# Reading a minibinder's interface with a RelE/ParE toxin

The starting design is an 82-residue helical minibinder that rests its first and third helices against a bacterial type II toxin of the RelE/ParE family.

Target: MAYRVVVLPSAEADLEKLDAEIRRRVLRRLSWLGDNAAQVVHHQLANMPEDLAGLCRYRVGDYRIVYWIQHQLETMKVYRIQHRSEVYRRL

Starting design: NQQEQQLADEMYELAQQVRDLMDAAQRSGDAEEFKRQFKAILAKAKAVTAKATSKEAKEKFERMIDVMEALAEFRLEVLAKQ

Modelled complex:
Amino acid sequence: MAYRVVVLPSAEADLEKLDAEIRRRVLRRLSWLGDNAAQVVHHQLANMPEDLAGLCRYRVGDYRIVYWIQHQLETMKVYRIQHRSEVYRRL
Amino acid sequence: NQQEQQLADEMYELAQQVRDLMDAAQRSGDAEEFKRQFKAILAKAKAVTAKATSKEAKEKFERMIDVMEALAEFRLEVLAKQ
């Protein structure tokens, strides 16, 4: 079952900074991830502060989609889209 | 500077309208209403961008419009699967 994908304002700002082709690739992968969210093993980030608990990541080339999965609501909330070198510095 | 901030505020408001419209479209399933309302928001965003005088502001607003269009296409694809 496809989950509802909610792109949060912080992730919209990240998308603005990407080259158009990279943005398109990220959004295509995001669509796939939403369609398959019930079956995908979501990889949680370790050692997150309480307000960021449960964040997961998914690789798209050199970038990471950073998101929450709310299975009971069948919703995926996209928090950030960051270069792999920035994930540990800017969460 | 003052004008640029006012234009940026208008663009942020339009981006919020797009988010609200996408959420409403998810609940209603009405792709045609979504297309109609998005077209009106996009026209306003382009008008705001046309008022920008600095290269930096115009480029930022164009990227915001690109994101609005990409998200609208994304929403329409989801609705078509229903």
């Amino acid at each position: 079952m496809a989950y509802r994908v909610v792109v949060l304002p912080s992730a919209e700002a990240d998308l603005e900074k990407l080259d158009a082709e990279i943005r398109r690739r990220v959004l295509r992968r995001l669509s796939w991830l939403g369609d398959n969210a019930a079956q995908v093993v979501h990889h949680q980030l370790a050692n997150m502060p309480e307000d960021l608990a449960g964040l997961c990541r998914y690789r798209v080339g050199d970038y990471r989609i950073v998101y929450w999965i709310q299975h009971q609501l069948e919703t995926m909330k996209v928090y950030r889209i960051q270069h792999r070198s920035e994930v540990y510095r800017r969460l | 500077n003052q004008q640029e901030q006012q234009l940026a505020d208008e663009m942020y408001e339009l981006a919020q309208q797009v988010r609200d419209l996408m959420d409403a479209a998810q609940r209603s399933g009405d792709a045609e209403e979504f297309k109609r309302q998005f077209k009106a928001i996009l026209a306003k965003a382009k008008a705001v961008t046309a008022k920008a005088t600095s290269k930096e502001a115009k480029e930022k607003f164009e990227r915001m419009i690109d994101v609005m269009e990409a998200l609208a296409e994304f929403r329409l694809e989801v609705l078509a699967k229903q």

On helix 1, the binder's R19 forms a salt bridge with the target's E12, while the binder's D23 and Q26 meet the target's strand residue R4. Helix 3 lays V67, L71 and F74 against the target, flanked by salt bridges from the binder's K60, D66 and K81 to the target's E16, R23 and D35, respectively.

All structures and changes in binding here come from computation, not experiment. Each mutant carries one binder edit and is compared with the template, the best design so far.

## Helix 1 and the nearby target surface

Does A to D at position 15 leave binding intact? No, it is predicted to impair binding severely. The binder's A15 only grazes the target's E12, and the mutant has no reliable modelled placement. Aspartate adds bulk and a negative charge near a glutamate, and either could be costly.

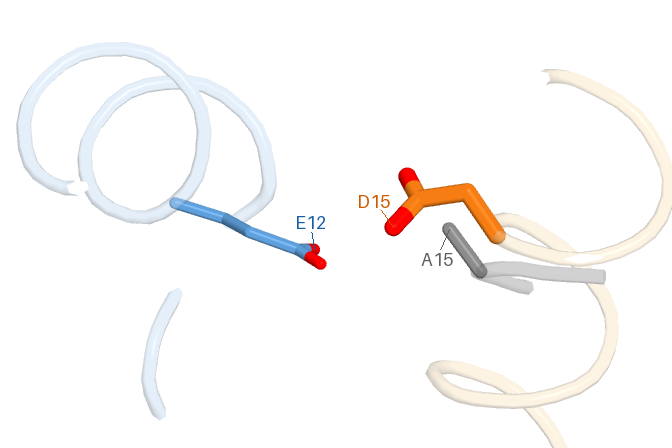
A to D at position 15 near the target's E12, with the old side chain gray, the new one orange and target residues blue. Here and below, any dashes link polar atoms that lie close in one sampled model; the text goes by what most predictions agree on, which may be fewer bonds.

If Q to K at position 26 were adopted, would it be worth keeping? No, predicted binding declines sharply. The binder's Q26 lies against the target's R4, whereas the lysine mutant finds no dependable fit. Neutral glutamine can sit beside an arginine that would probably repel lysine.

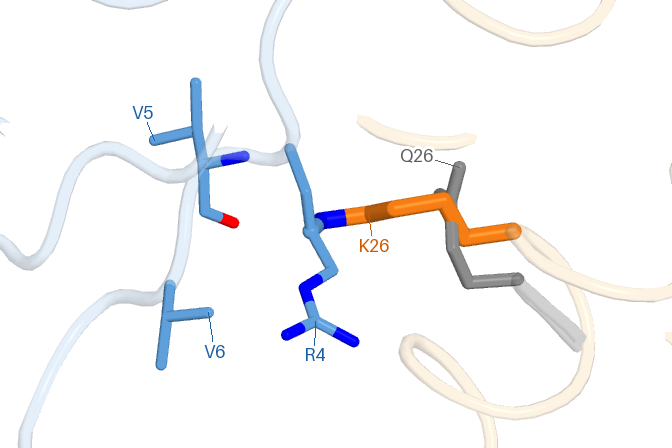
Q to K at position 26, with the target's R4, V5 and V6.

## The middle of helix 3

Does F to L at position 74 make the binder stickier? No, it is predicted to be about equally sticky. The binder's F74 rests on the target's V5 and S31, and the smaller leucine keeps only S31. The binder's A70, E77 and V78 gain contacts while its R19, K60 and V67 lose some, changes that may roughly cancel. The template keeps F74.

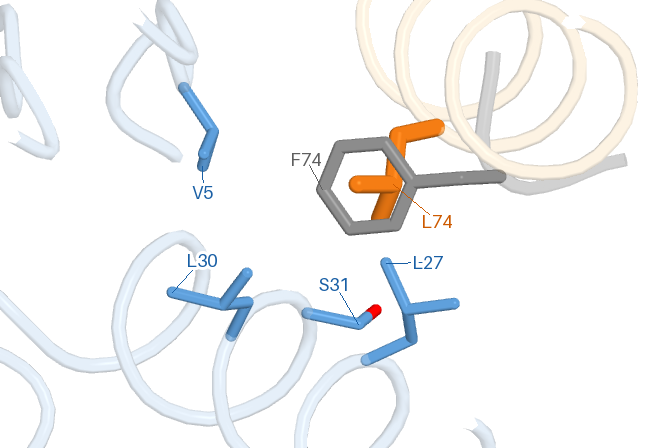
F to L at position 74, with the target's V5, L27, L30 and S31.

What does A to W at position 70 do to affinity? It lowers predicted affinity greatly. The binder's A70 just brushes the target's L27, and with tryptophan the arrangement of the complex becomes uncertain. A light contact need not mean spare room, and the large ring may push the helix away.

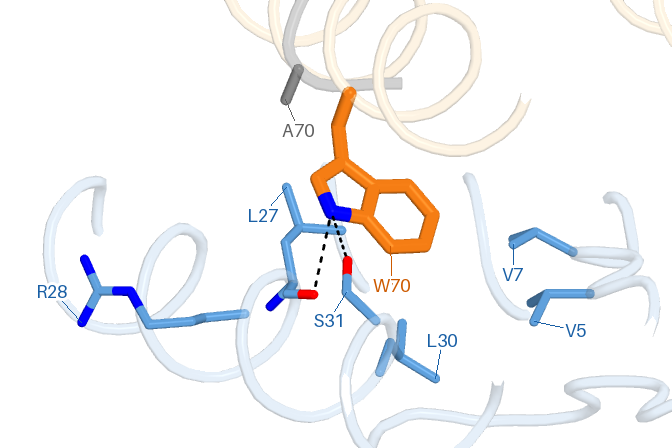
A to W at position 70, with target residues including L27, L30 and S31.

What is V to Q at position 67 likely to do to binding? Likely diminish it, and by a lot. The binder's V67 nestles against the target's L15, E16 and R23, but the mutant does not dock convincingly. Valine suits leucine and the carbon stems of charged side chains, where glutamine's amide could be buried without hydrogen-bond partners.

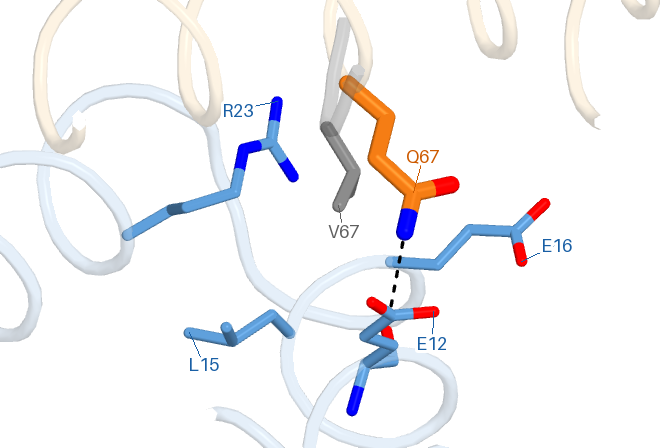
V to Q at position 67, with the target's E12, L15, E16 and R23.

## Around the target's E12, E16 and R4

Does R to Q at position 19 leave binding intact? No, the prediction is a severe impairment. The binder's R19 leans on the target's P9 and E12 and pairs with E12's charge. Glutamine cannot form that salt bridge, which may be why the mutant lacks a well-defined position on the target.

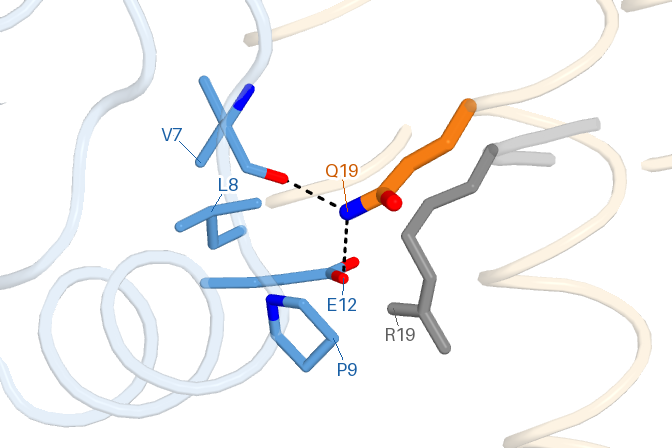
R to Q at position 19, with the target's V7, L8, P9 and E12.

Would R to H at position 63 be worth keeping? No, computed binding falls steeply. The binder's R63 lies along the target's E16, and the histidine mutant yields no trustworthy complex. A short, mostly neutral ring probably cannot match arginine's reach or its attraction to an acidic neighbour.

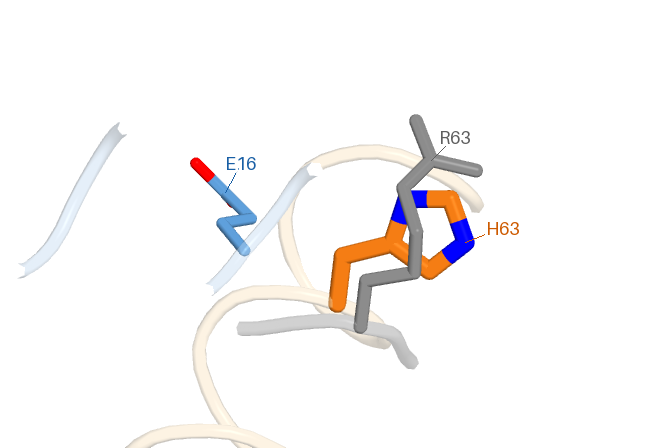
R to H at position 63, with the target's E16.

Does A to Y at position 15 make the binder stickier? No, it is predicted to be far less sticky. Alanine's faint contact with the target's E12 gives way to an uncertain fit. Tyrosine is uncharged, so repulsion cannot explain both this result and the aspartate one. Crowding could.

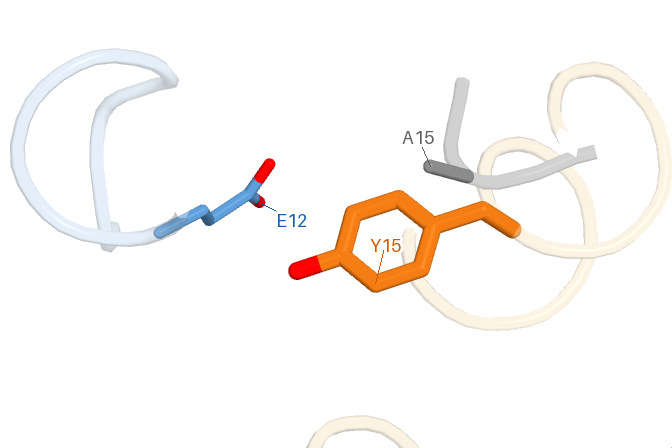
A to Y at position 15, with the target's E12.

What does D to E at position 23 do to affinity? It lowers the predicted affinity. The binder's D23 forms a salt bridge with the target's R4, and although glutamate keeps the charge, the mutant cannot be placed with assurance. The extra carbon may spoil the geometry of the pair.

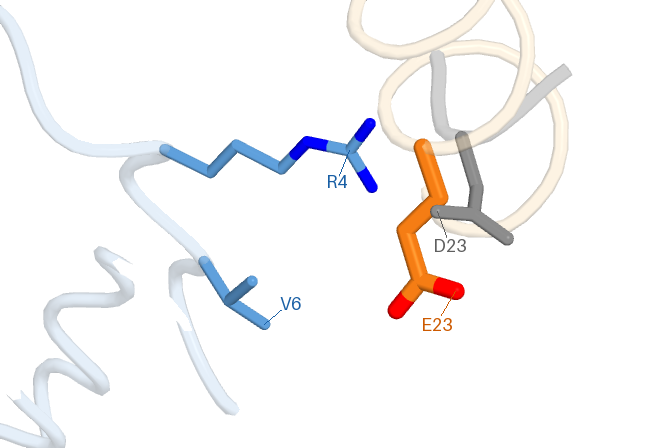
D to E at position 23, with the target's R4 and V6.

What is R to N at position 19 likely to do to binding? Likely diminish it greatly. Arginine's contacts with the target's P9 and E12 are replaced by no dependable interface. Asparagine, like glutamine, is shorter and neutral, so these mutants suggest a need for reach, positive charge or both.

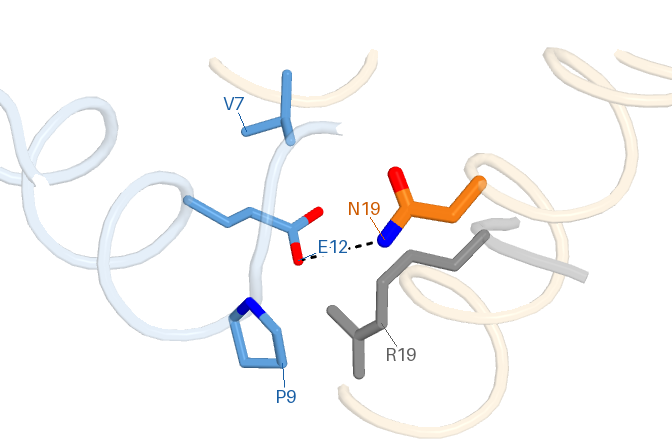
R to N at position 19, with the target's V7, P9 and E12.

Does A to H at position 15 leave binding intact? No, modelled binding suffers badly. Once again, replacing the alanine near the target's E12 leaves the docking unresolved. Aspartate, tyrosine and histidine differ chemically but are all larger than alanine, which points to limited room.

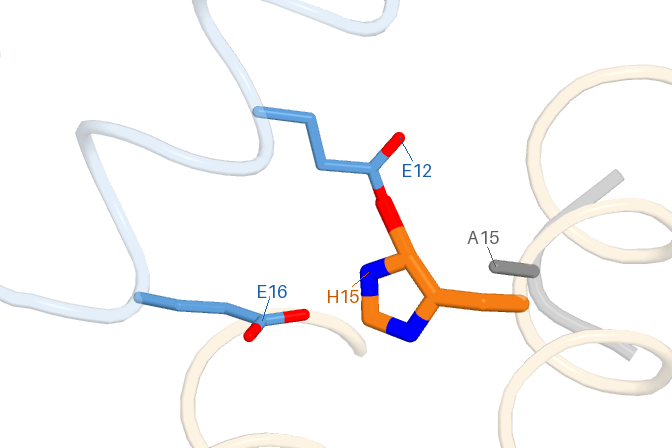
A to H at position 15, with the target's E12 and E16.

## Helix 3 along the target's helical face

If K to Q at position 81 were adopted, would it be worth keeping? Not especially, as predicted binding barely changes. The binder's K81 forms a salt bridge with the target's D35, which glutamine merely skims. The binder's R19 also loses its packing against the target's E12. A bridge at the helix tip may contribute little because water competes for both charges. The template keeps K81.

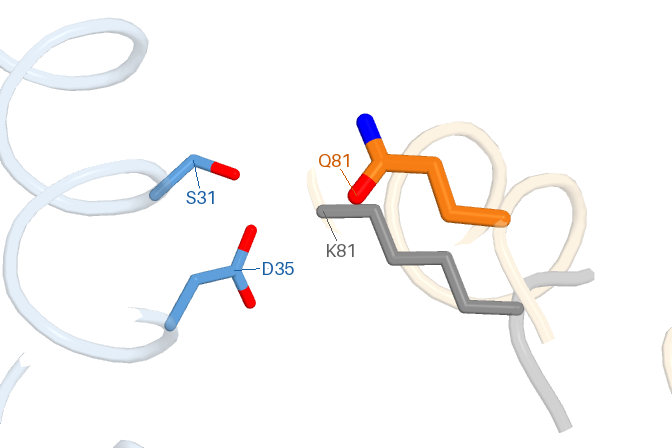
K to Q at position 81, with the target's S31 and D35.

Does A to F at position 70 make the binder stickier? No, it is expected to be less sticky. Alanine lightly meets the target's L27, while the phenylalanine mutant has no clear seat on the target. The decline is milder than with the larger tryptophan, consistent with a space too tight for either ring.

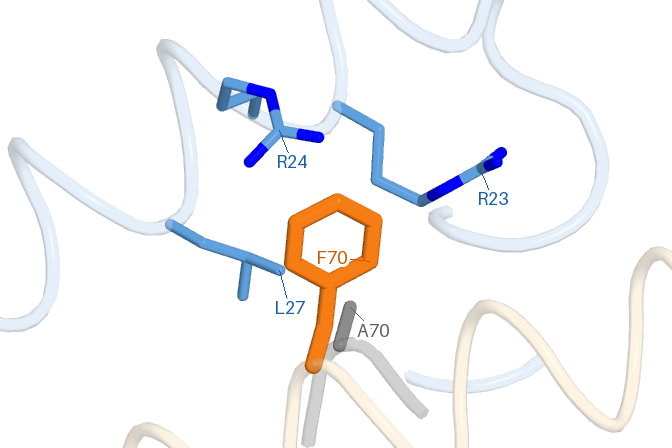
A to F at position 70, with the target's R23, R24 and L27.

## Between the target's strand and E12

What does M to R at position 22 do to affinity? It raises predicted affinity substantially. The binder's M22 has no consistent target contact, but arginine reaches the target's E12 and forms a salt bridge. The binder's V67 gains packing on the target's E12, and its L71 on the target's L15, while its R19 loses packing on E12. The added charge pairing and closer seating of helix 3 plausibly both help. This mutant becomes the template.

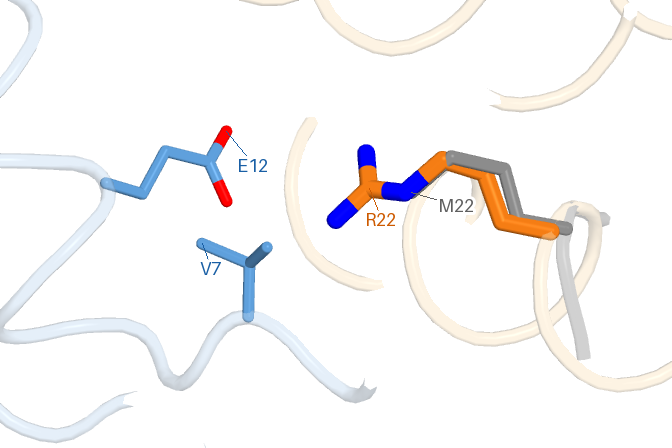
M to R at position 22, with the target's V7 and E12.

What is V to Q at position 78 likely to do to binding? Likely enhance it, by a wide margin. The binder's V78 makes no lasting contact with the target, and glutamine only brushes the target's Y3 and V5. Such light contacts do not explain the size of the gain. The edit joins R22 in the template.

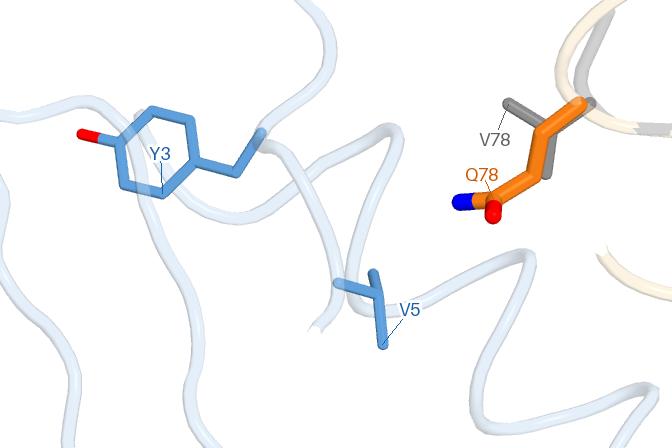
V to Q at position 78, with the target's Y3 and V5.

Does L to R at position 71 leave binding intact? No, it is predicted to do serious harm. In the current template, the binder's L71 sits among the target's V7, E12, L15 and L27, and the mutant has no credible docked arrangement. Despite the nearby glutamate, this site is mostly hydrophobic, and burying a charge here is probably expensive. L71 stays.

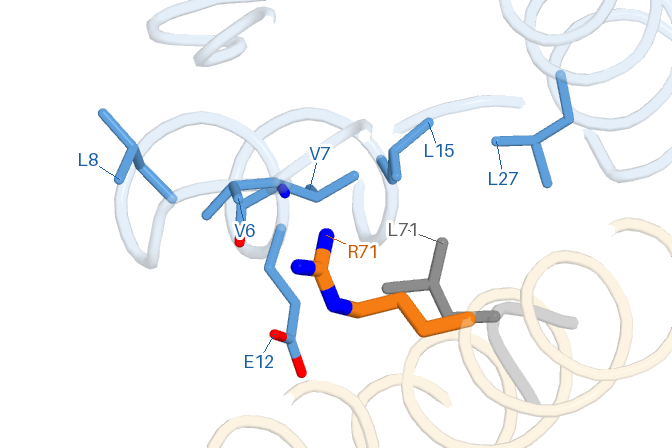
L to R at position 71, laid onto the template's pose, with target residues including V7, E12, L15 and L27.

Would R to Y at position 75 be worth keeping? Yes, predicted binding improves with it. The binder's R75 hydrogen-bonds to the backbone of the target's V5, whereas tyrosine bonds to the backbone of V7. A strand's exposed backbone offers partners for such polar groups.

Elsewhere, the binder's Q26 takes up a hydrogen bond to the target's V5 backbone, its Q78 gains one to the target's S31, and its K60 bridges to the target's E16. The binder's R22 loses its salt bridge with the target's E12, and its V67 stops packing there. The benefit may therefore come from the whole rearrangement. The template takes on Y75.

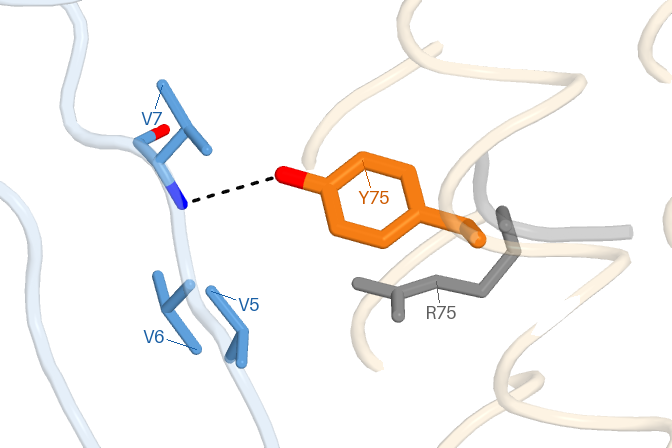
R to Y at position 75, with the target's V5, V6 and V7.

## What the target wants from a binder

The best design combines M to R at position 22, V to Q at position 78 and R to Y at position 75. It has a confidently modelled interface and is predicted to bind far better than the starting design.

Final design: NQQEQQLADEMYELAQQVRDLRDAAQRSGDAEEFKRQFKAILAKAKAVTAKATSKEAKEKFERMIDVMEALAEFYLEQLAKQ

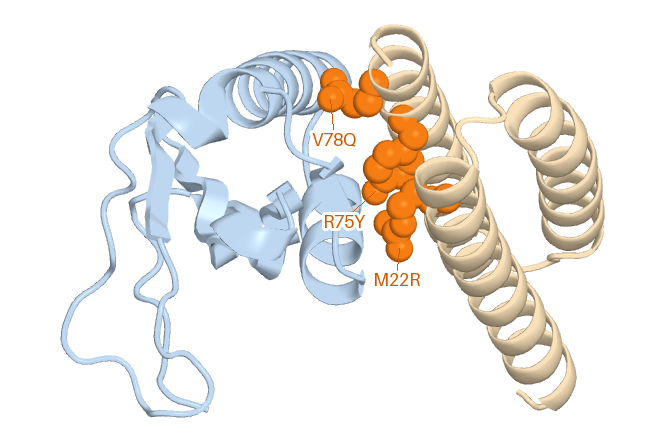
The whole final complex, with the target pale blue, the binder pale orange and the side chains that differ from the start as orange spheres.

The predictions favor a hydrophobic centre on helix 3. The binder's V67, L71 and F74 cover the target's V5, V7, L15, L27 and L30, and leucine also serves at position 74.

Around this centre, they favor long, basic side chains facing the target's acids: the binder's R19 at E12, and its K60 and R63 at E16. Arginine is also preferred to methionine at position 22, although its salt bridge is absent from the final model. Polar groups complete the interface, with the binder's Q26 and Y75 bonding to the target's strand backbone and its Q78 to the target's S31. Lysine and glutamine do about equally well at position 81.

The predictions argue against enlarging the binder's A15, putting bulky rings at position 70, introducing glutamine at 67 or arginine at 71, and trading R19 or R63 for shorter, neutral residues. Near the target's R4, they disfavor lysine at binder position 26 and prefer aspartate to glutamate at position 23.